Student: The target is the protein-export protein SecB: MANKDIKEIKFSIKRIYVKDSSFESPQAPKVFSDVTSAPKIGFNLNTNILNISDTSHEVTIEISVKAELENKVVYLAEIKQAGMFDIEGASGEIMQRFLNVNCLEIIFPYARENVSALIQKGGFPPLFLAPIDFNALFMQEIEKRKKKN

The starting minibinder is: QKGPSYPITFSSLEDIAEILRFLLSYPGAFTKEEIRKEIRIFLENQFEKKGLDPSDFEEDAKELERLVFEN

Here is the predicted structure of the unmutated complex.
Amino acid sequence: MANKDIKEIKFSIKRIYVKDSSFESPQAPKVFSDVTSAPKIGFNLNTNILNISDTSHEVTIEISVKAELENKVVYLAEIKQAGMFDIEGASGEIMQRFLNVNCLEIIFPYARENVSALIQKGGFPPLFLAPIDFNALFMQEIEKRKKKN
Amino acid sequence: QKGPSYPITFSSLEDIAEILRFLLSYPGAFTKEEIRKEIRIFLENQFEKKGLDPSDFEEDAKELERLVFEN
Repeated sequence: MANKDIKEIKFSIKRIYVKDSSFESPQAPKVFSDVTSAPKIGFNLNTNILNISDTSHEVTIEISVKAELENKVVYLAEIKQAGMFDIEGASGEIMQRFLNVNCLEIIFPYARENVSALIQKGGFPPLFLAPIDFNALFMQEIEKRKKKN
Repeated sequence: QKGPSYPITFSSLEDIAEILRFLLSYPGAFTKEEIRKEIRIFLENQFEKKGLDPSDFEEDAKELERLVFEN
């Protein structure tokens, strides 16, 4: 009765935006006339959290895609997709879950679409990234951190 | 296009317990003692920022532990 209904966490999306978008095609135009097999796709994902205040945060997904054929770069695509979030009432590892799971789940679809569109604008088939289990990545990172030493 | 409604408020001990149970469910990530610590960190922040009666703290901590560790 007394105070249990007052304990709360409030989670808000303030903005979703692109911080960086870049594409390079170093073998153009010759790459388009060559008859070759499909290139190998390398994918890298990094995240960054900027704590603006105790309750305001910028969370960024950095995606890079590298297409290679016979050890030559066909294209490089990079997207930095961000969101600003207000998270009130969370602290400790509960806050970290919101930042590293909920926020990333929200911004990843935007990053995925932007990467696909960027590659397509470069004259190559669009690349559709598979879904990512950010819950699993968060827990694996925590486990790794604890085994360091 | 239709998306999830925001802002989202998690406003019951059961809502908070579900977040904590998720943290506990991944083997090797968090121990029960670490989750007990997180329960206290959460409640300390709530009680301090909202000026709640500190005499309720231990009862709320016990209830949140029960919700997290029992089923």

Tutor: All the structures and binding effects we discuss are computed predictions, not laboratory measurements.

Student: In the binder, strand residue Ile8 makes a backbone hydrogen bond with SecB's Phe11, while Gln46 in helix 2 rests against SecB's Lys7 and hydrogen-bonds to the backbone of its Glu8 and Gly89. What's the binding outcome of I8L+Q46E?

Tutor: A large predicted reduction, with no reliable placement of the binder. Glutamate cannot donate hydrogen bonds as glutamine does, which may matter, but either mutation could be responsible. The starting design remains the parent sequence.

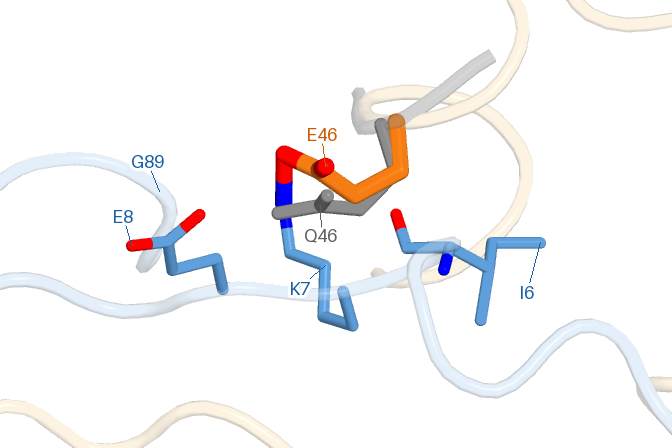
Q46E beside SecB's Ile6, Lys7, Glu8 and Gly89, with the old side chain gray, the new one orange and target residues blue. In every panel, a dashed line is a polar contact in that particular model; the text follows the consensus of the predictions, so the two can differ.

Student: Binder Leu23 in helix 1 touches SecB's Arg97 and Met139, and binder Asn45 in helix 2 touches SecB's Ser91. Does L23I+N45E strengthen or weaken the complex?

Tutor: It is predicted to weaken it, and the binding arrangement becomes uncertain. Isoleucine's branching near the backbone or the added negative charge might fit poorly.

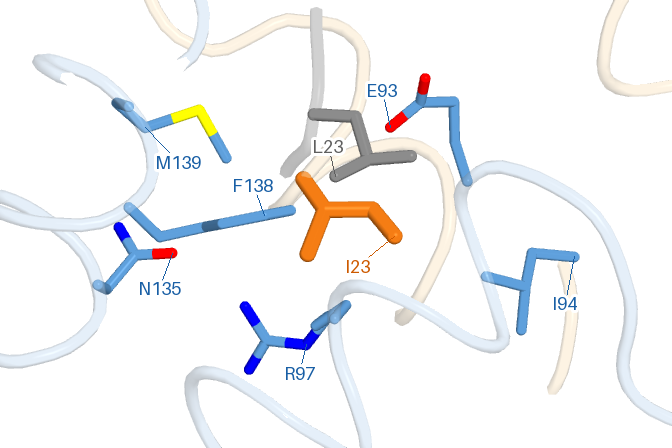
L23I among SecB's Glu93, Ile94, Arg97 and Met139.

Student: Binder Glu38 lies against SecB's Glu93 and hydrogen-bonds to its backbone, despite their like charges. Would E38K+N45D, which again changes the neighbor of SecB's Ser91, be preferred over the parent sequence?

Tutor: No, the parent is predicted to bind far better. The variant finds no dependable position, so there are no contacts to explain the loss.

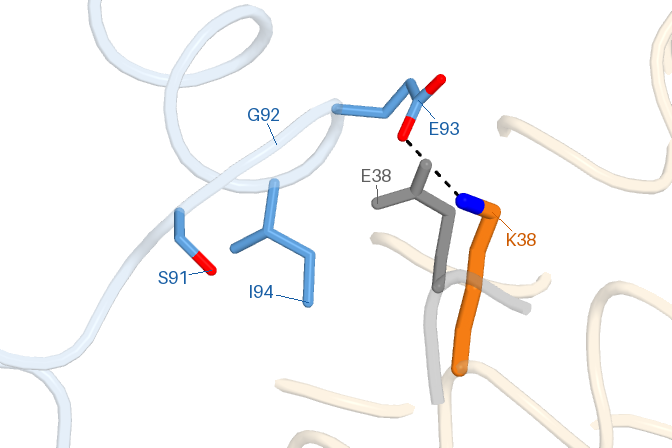
E38K near SecB's Ser91, Gly92, Glu93 and Ile94.

Student: Binder Phe10 pairs its strand backbone with SecB's Ile9 and nestles against that residue and SecB's Phe98. What's the outcome of changing it along with binder Asn45, in F10Y+N45H?

Tutor: A predicted improvement, making this the parent sequence. Binder Tyr10 keeps the same contacts, while His45 reaches SecB's Gly89 as well as Ser91. The histidine ring may cover that loop better, though neither mutation is tested alone.

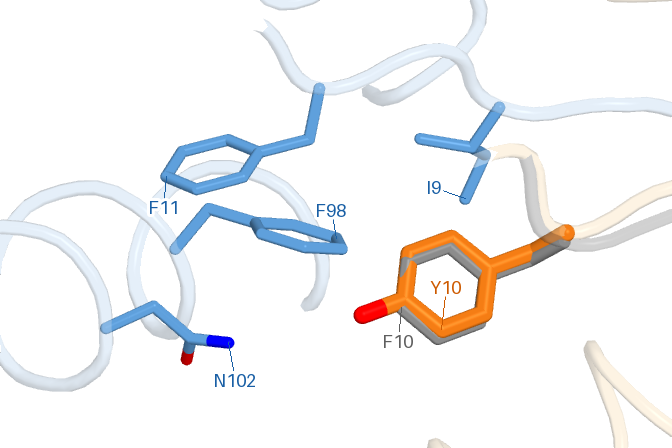
F10Y beside SecB's Ile9, Phe11, Phe98 and Asn102.

Student: Binder Ile16 in helix 1 also leans on SecB's Ile9. Does I16W strengthen or weaken the complex?

Tutor: It greatly weakens the predicted complex, leaving no trustworthy pose. Tryptophan is probably too bulky for the space that isoleucine fills.

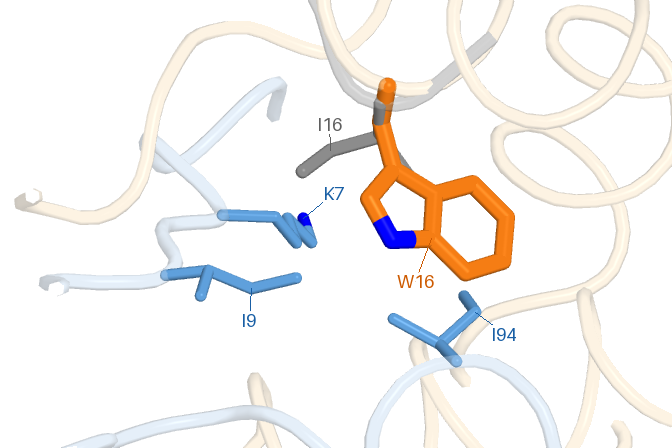
I16W laid onto the earlier design's pose, near SecB's Lys7, Ile9 and Ile94.

Student: Binder Phe47 in helix 2 touches SecB's Lys7. Would F47D be preferred over the parent?

Tutor: No, neither is predicted to bind better, so the parent stays. Binder Asp47 makes no consistent target contact, suggesting that the ring's contact contributes little.

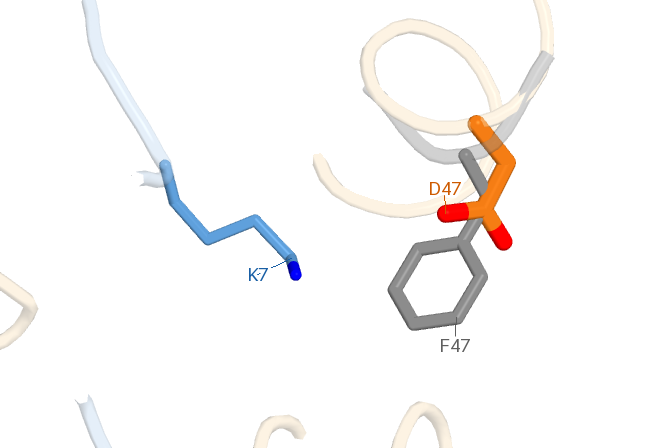
F47D next to SecB's Lys7.

Student: What's the outcome of I8M+Q46N, at the binder positions that bond to the backbone of SecB's Phe11 and of its Glu8 and Gly89?

Tutor: A reduction in predicted binding. Binder Met8 preserves the strand pairing, but Asn46 holds only SecB's Gly89, losing its Lys7 and Glu8. The shorter amide seems unable to bridge both loops.

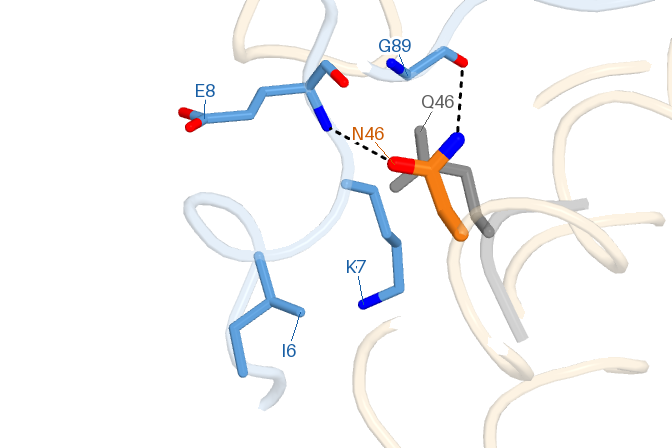
Q46N among SecB's Ile6, Lys7, Glu8 and Gly89.

Student: Binder Phe22 in helix 1 lies against SecB's Arg97. Does F22E strengthen or weaken the complex?

Tutor: It strengthens it greatly in the prediction, and joins the parent sequence. Binder Glu22 still touches that arginine and adds a salt bridge to it. A carboxylate probably complements this positively charged spot better than a nonpolar ring does.

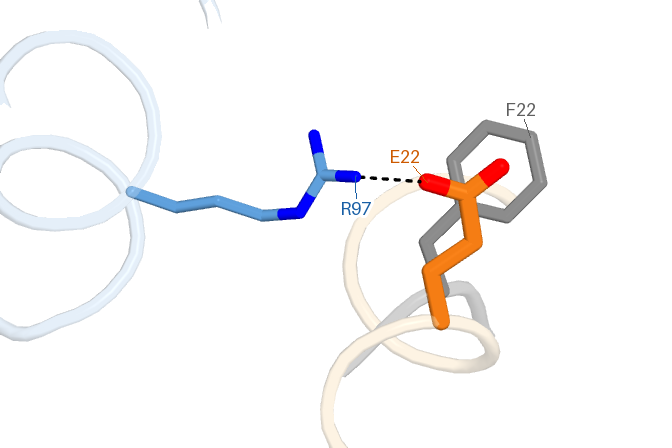
F22E beside SecB's Arg97.

Student: Binder His45 covers SecB's Gly89 and Ser91, next to the binder's loop-bridging Gln46. Would H45L+Q46S be preferred?

Tutor: No, the parent is expected to bind better. Binder Leu45 touches SecB's Gly89 and Ala90, while binder Ser46 still meets SecB's Lys7 but makes neither backbone hydrogen bond. Serine may be too short, although leucine could share the blame.

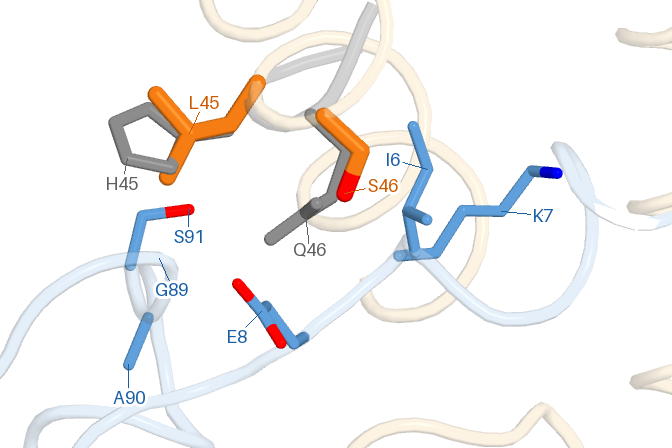
H45L+Q46S near SecB's Lys7, Glu8, Gly89, Ala90 and Ser91.

Student: Binder loop residue Tyr26 touches SecB's Ala136 and Met139, and binder Phe42 in helix 2 sits against SecB's Lys7, Ile9 and Ile94. What's the outcome of Y26W+F42A?

Tutor: A large reduction in computed binding. Binder Trp26 keeps the same partners, but Ala42 only grazes SecB's Ser91 and Ile94. Binder Ile16 and Phe30 also lose SecB's Ile9 and Met139, respectively. A hole in the hydrophobic interface is a plausible cause, though the mutations are not separated.

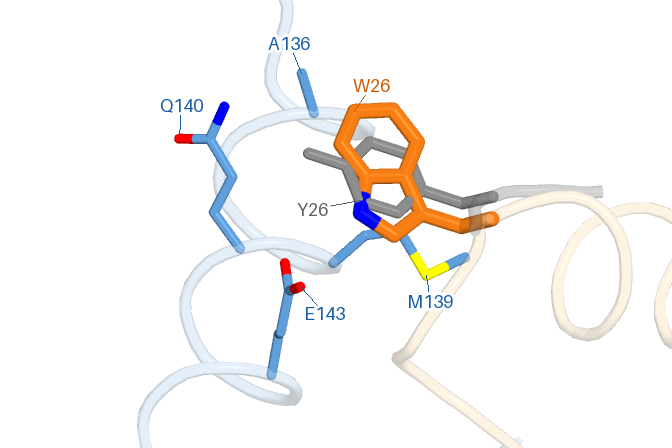
Y26W near SecB's Ala136, Met139, Gln140 and Glu143.

Student: H45T+Q46W returns to the binder pair lying across SecB's Lys7, Glu8, Gly89 and Ser91. Does it strengthen or weaken the complex?

Tutor: It weakens the modelled complex sharply. Binder Thr45 hydrogen-bonds to SecB's Lys7, and binder Trp46 leans on SecB's Ile6 and Lys7. These contacts apparently cannot make up for losing the glutamine's hydrogen bonds and the one from binder Lys50 to the backbone of SecB's Ile6.

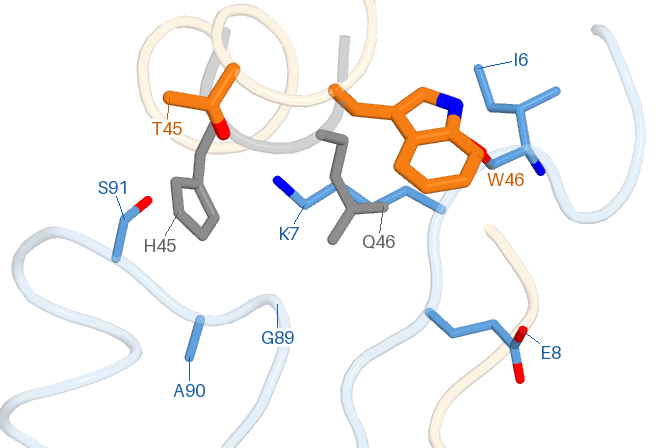
H45T+Q46W among SecB's Ile6, Lys7, Glu8, Gly89 and Ser91.

Student: In the binder's loops, Pro7 touches SecB's Ser12, and Phe30 fits against SecB's Glu93, Met139 and Ile142. Would P7L+F30L be preferred?

Tutor: No, predicted binding is far better for the parent. Binder Leu7 merely brushes the target strand, and Leu30 retains only SecB's Glu93. Lost packing or lost proline rigidity may outweigh the gains, which include a backbone bond from binder Tyr6 to SecB's Ile13.

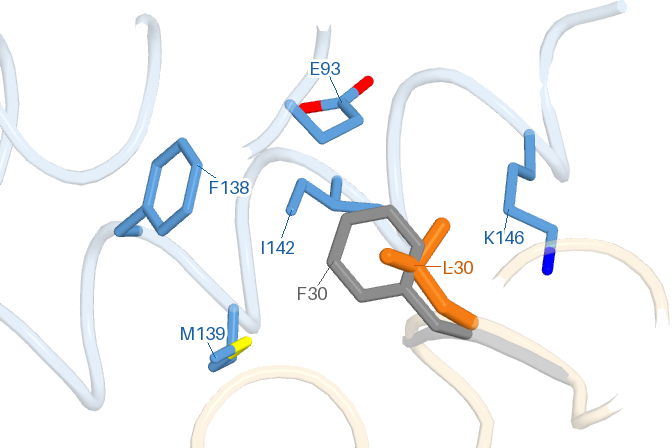
F30L near SecB's Glu93, Phe138, Met139 and Ile142.

Student: Binder Leu23 now touches only SecB's Arg97, and the binder's loop residue Gly28 hardly reaches SecB's Glu143 and Lys146. What's the outcome of L23F+G28K?

Tutor: A predicted improvement, and both mutations enter the parent sequence. Binder Phe23 spans SecB's Glu93, Arg97 and Met139, while binder Lys28 rests on SecB's Glu143. Nearby, binder Tyr26 trades its contact with SecB's Ala136 for a hydrogen bond to SecB's Asn135. A larger ring joining two target helices and a positive charge near a glutamate could each help.

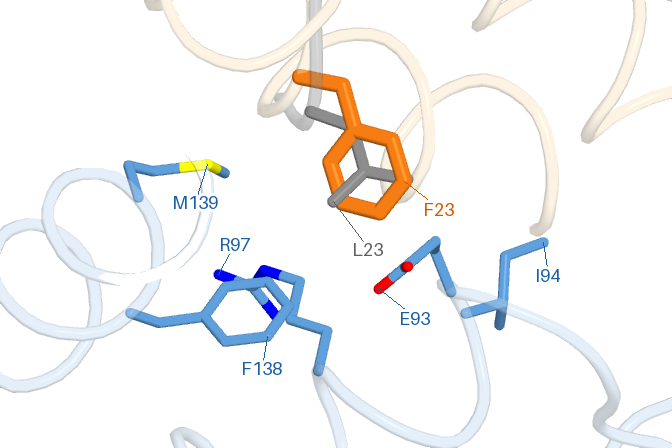
L23F among SecB's Glu93, Ile94, Arg97, Phe138 and Met139.

Student: Binder Lys49 in helix 2 has no lasting target contact. Does K49R strengthen or weaken the complex?

Tutor: It does neither in the prediction, so lysine stays. Binder Arg49 forms a salt bridge with SecB's Glu88 and touches its Gly89, but a peripheral ion pair may gain little in competition with water.

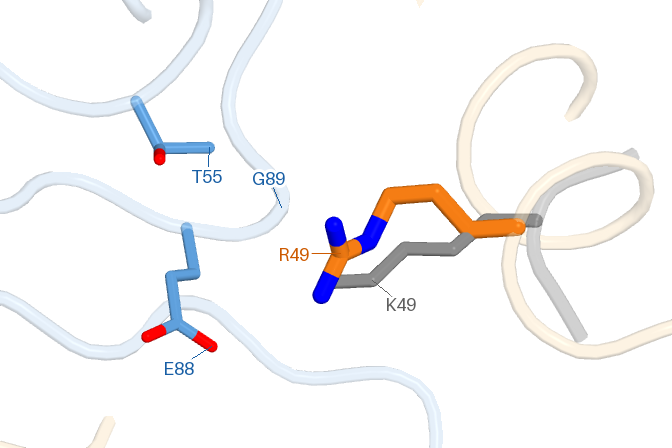
K49R near SecB's Thr55, Glu88 and Gly89.

Student: Binder Gln1 has no regular partner on the target, while Ile19 in helix 1 touches SecB's Phe98. Would Q1G+I19L be preferred?

Tutor: No, it is predicted to bind about as well as the parent, which stays. Binder Gly1 remains unengaged and Leu19 keeps the same partner, as might be expected of a similar hydrophobic side chain. Binder Phe23 gains contact with SecB's Ile94, without evident benefit.

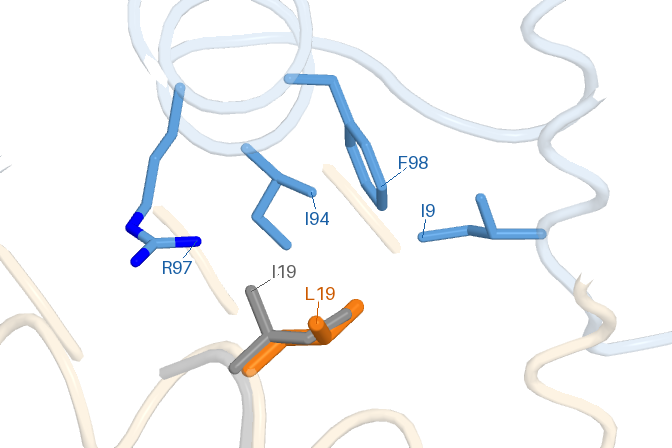
I19L beside SecB's Ile9, Ile94, Arg97 and Phe98.

Student: What's the outcome of I8M alone, where the binder's backbone pairs with SecB's Phe11?

Tutor: No meaningful predicted shift, and it is not carried forward. The pairing survives, presumably because it depends little on the side chain. That points to Q46N as the likely problem in I8M+Q46N, although the parent has changed since.

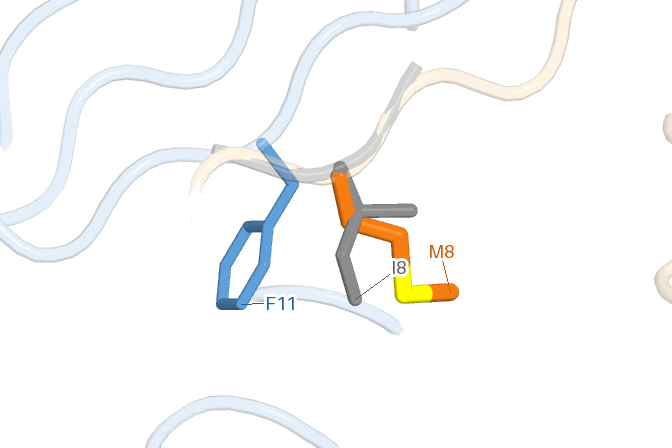
I8M next to SecB's Phe11.

Student: Binder Glu38 still bonds to the backbone of SecB's like-charged Glu93. Does E38K alone strengthen or weaken the complex?

Tutor: It is predicted to weaken it greatly. Binder Lys38 gains a salt bridge with that glutamate but loses the backbone hydrogen bond, and binder Ile41 loses its packing and hydrogen bond with SecB's Ser91. The original carboxylate may cap the start of the target helix by accepting a bond from a backbone NH, which lysine's side chain cannot do.

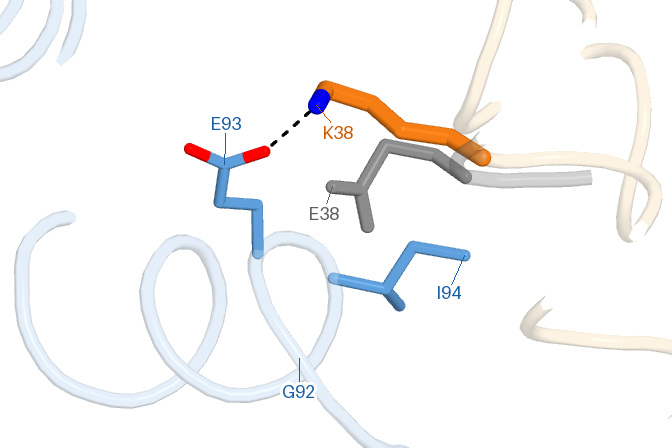
E38K beside SecB's Gly92, Glu93 and Ile94.

Student: I19L+K49R changes both the binder's isoleucine against SecB's Phe98 and its unengaged lysine. Would this variant be preferred?

Tutor: No, neither it nor the parent is predicted to bind better. Binder Leu19 keeps its partner and Arg49 touches SecB's Gly89, while binder Lys50 loses its salt bridge with SecB's Glu8. These shifts seem minor or offsetting.

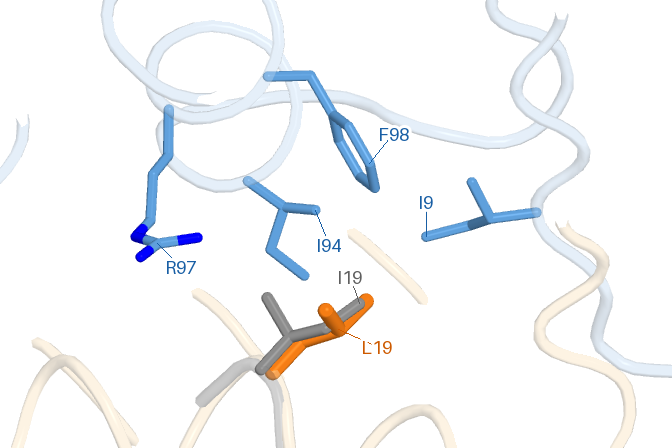
I19L among SecB's Ile9, Ile94, Arg97 and Phe98.

Student: Which design comes out best overall?

Tutor: The one carrying F10Y+F22E+L23F+G28K+N45H. It has a confidently modelled interface and is predicted to bind far better than the starting design: QKGPSYPITYSSLEDIAEILREFLSYPKAFTKEEIRKEIRIFLEHQFEKKGLDPSDFEEDAKELERLVFEN

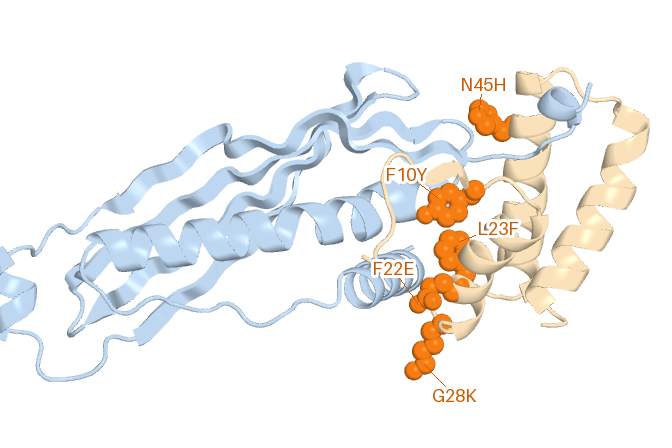
The whole final complex, with SecB pale blue, the binder pale orange and side chains that differ from the start as orange spheres.

Student: So what does SecB want from a binder?

Tutor: The predictions favor a strand whose positions 8 and 10 pair with SecB's Phe11 and Ile9, backed by well-fitted hydrophobic side chains. Binder Tyr10, Ile16 and Phe42 gather around SecB's Ile9, and either isoleucine or leucine at binder position 19 suits SecB's Phe98. Aromatic rings at binder positions 23 and 30 reach between the target's helices, with Lys28 nearby, though that evidence comes from paired mutations.

They also favor precisely placed polar groups: binder Gln46 bridging two target loops, His45 beside it, and Glu38 bonding to the backbone of SecB's Glu93. Glutamate at binder position 22 gives the clearest predicted gain, first pairing with SecB's Arg97 and, in the final design, hydrogen-bonding to SecB's Asn135.

On the binder, the predictions argue against tryptophan at 16 and lysine at 38, and less directly against shrinking Phe30 or Phe42 or replacing Gln46. A new salt bridge is not enough to improve predicted binding, especially when it costs a hydrogen bond to the target's backbone.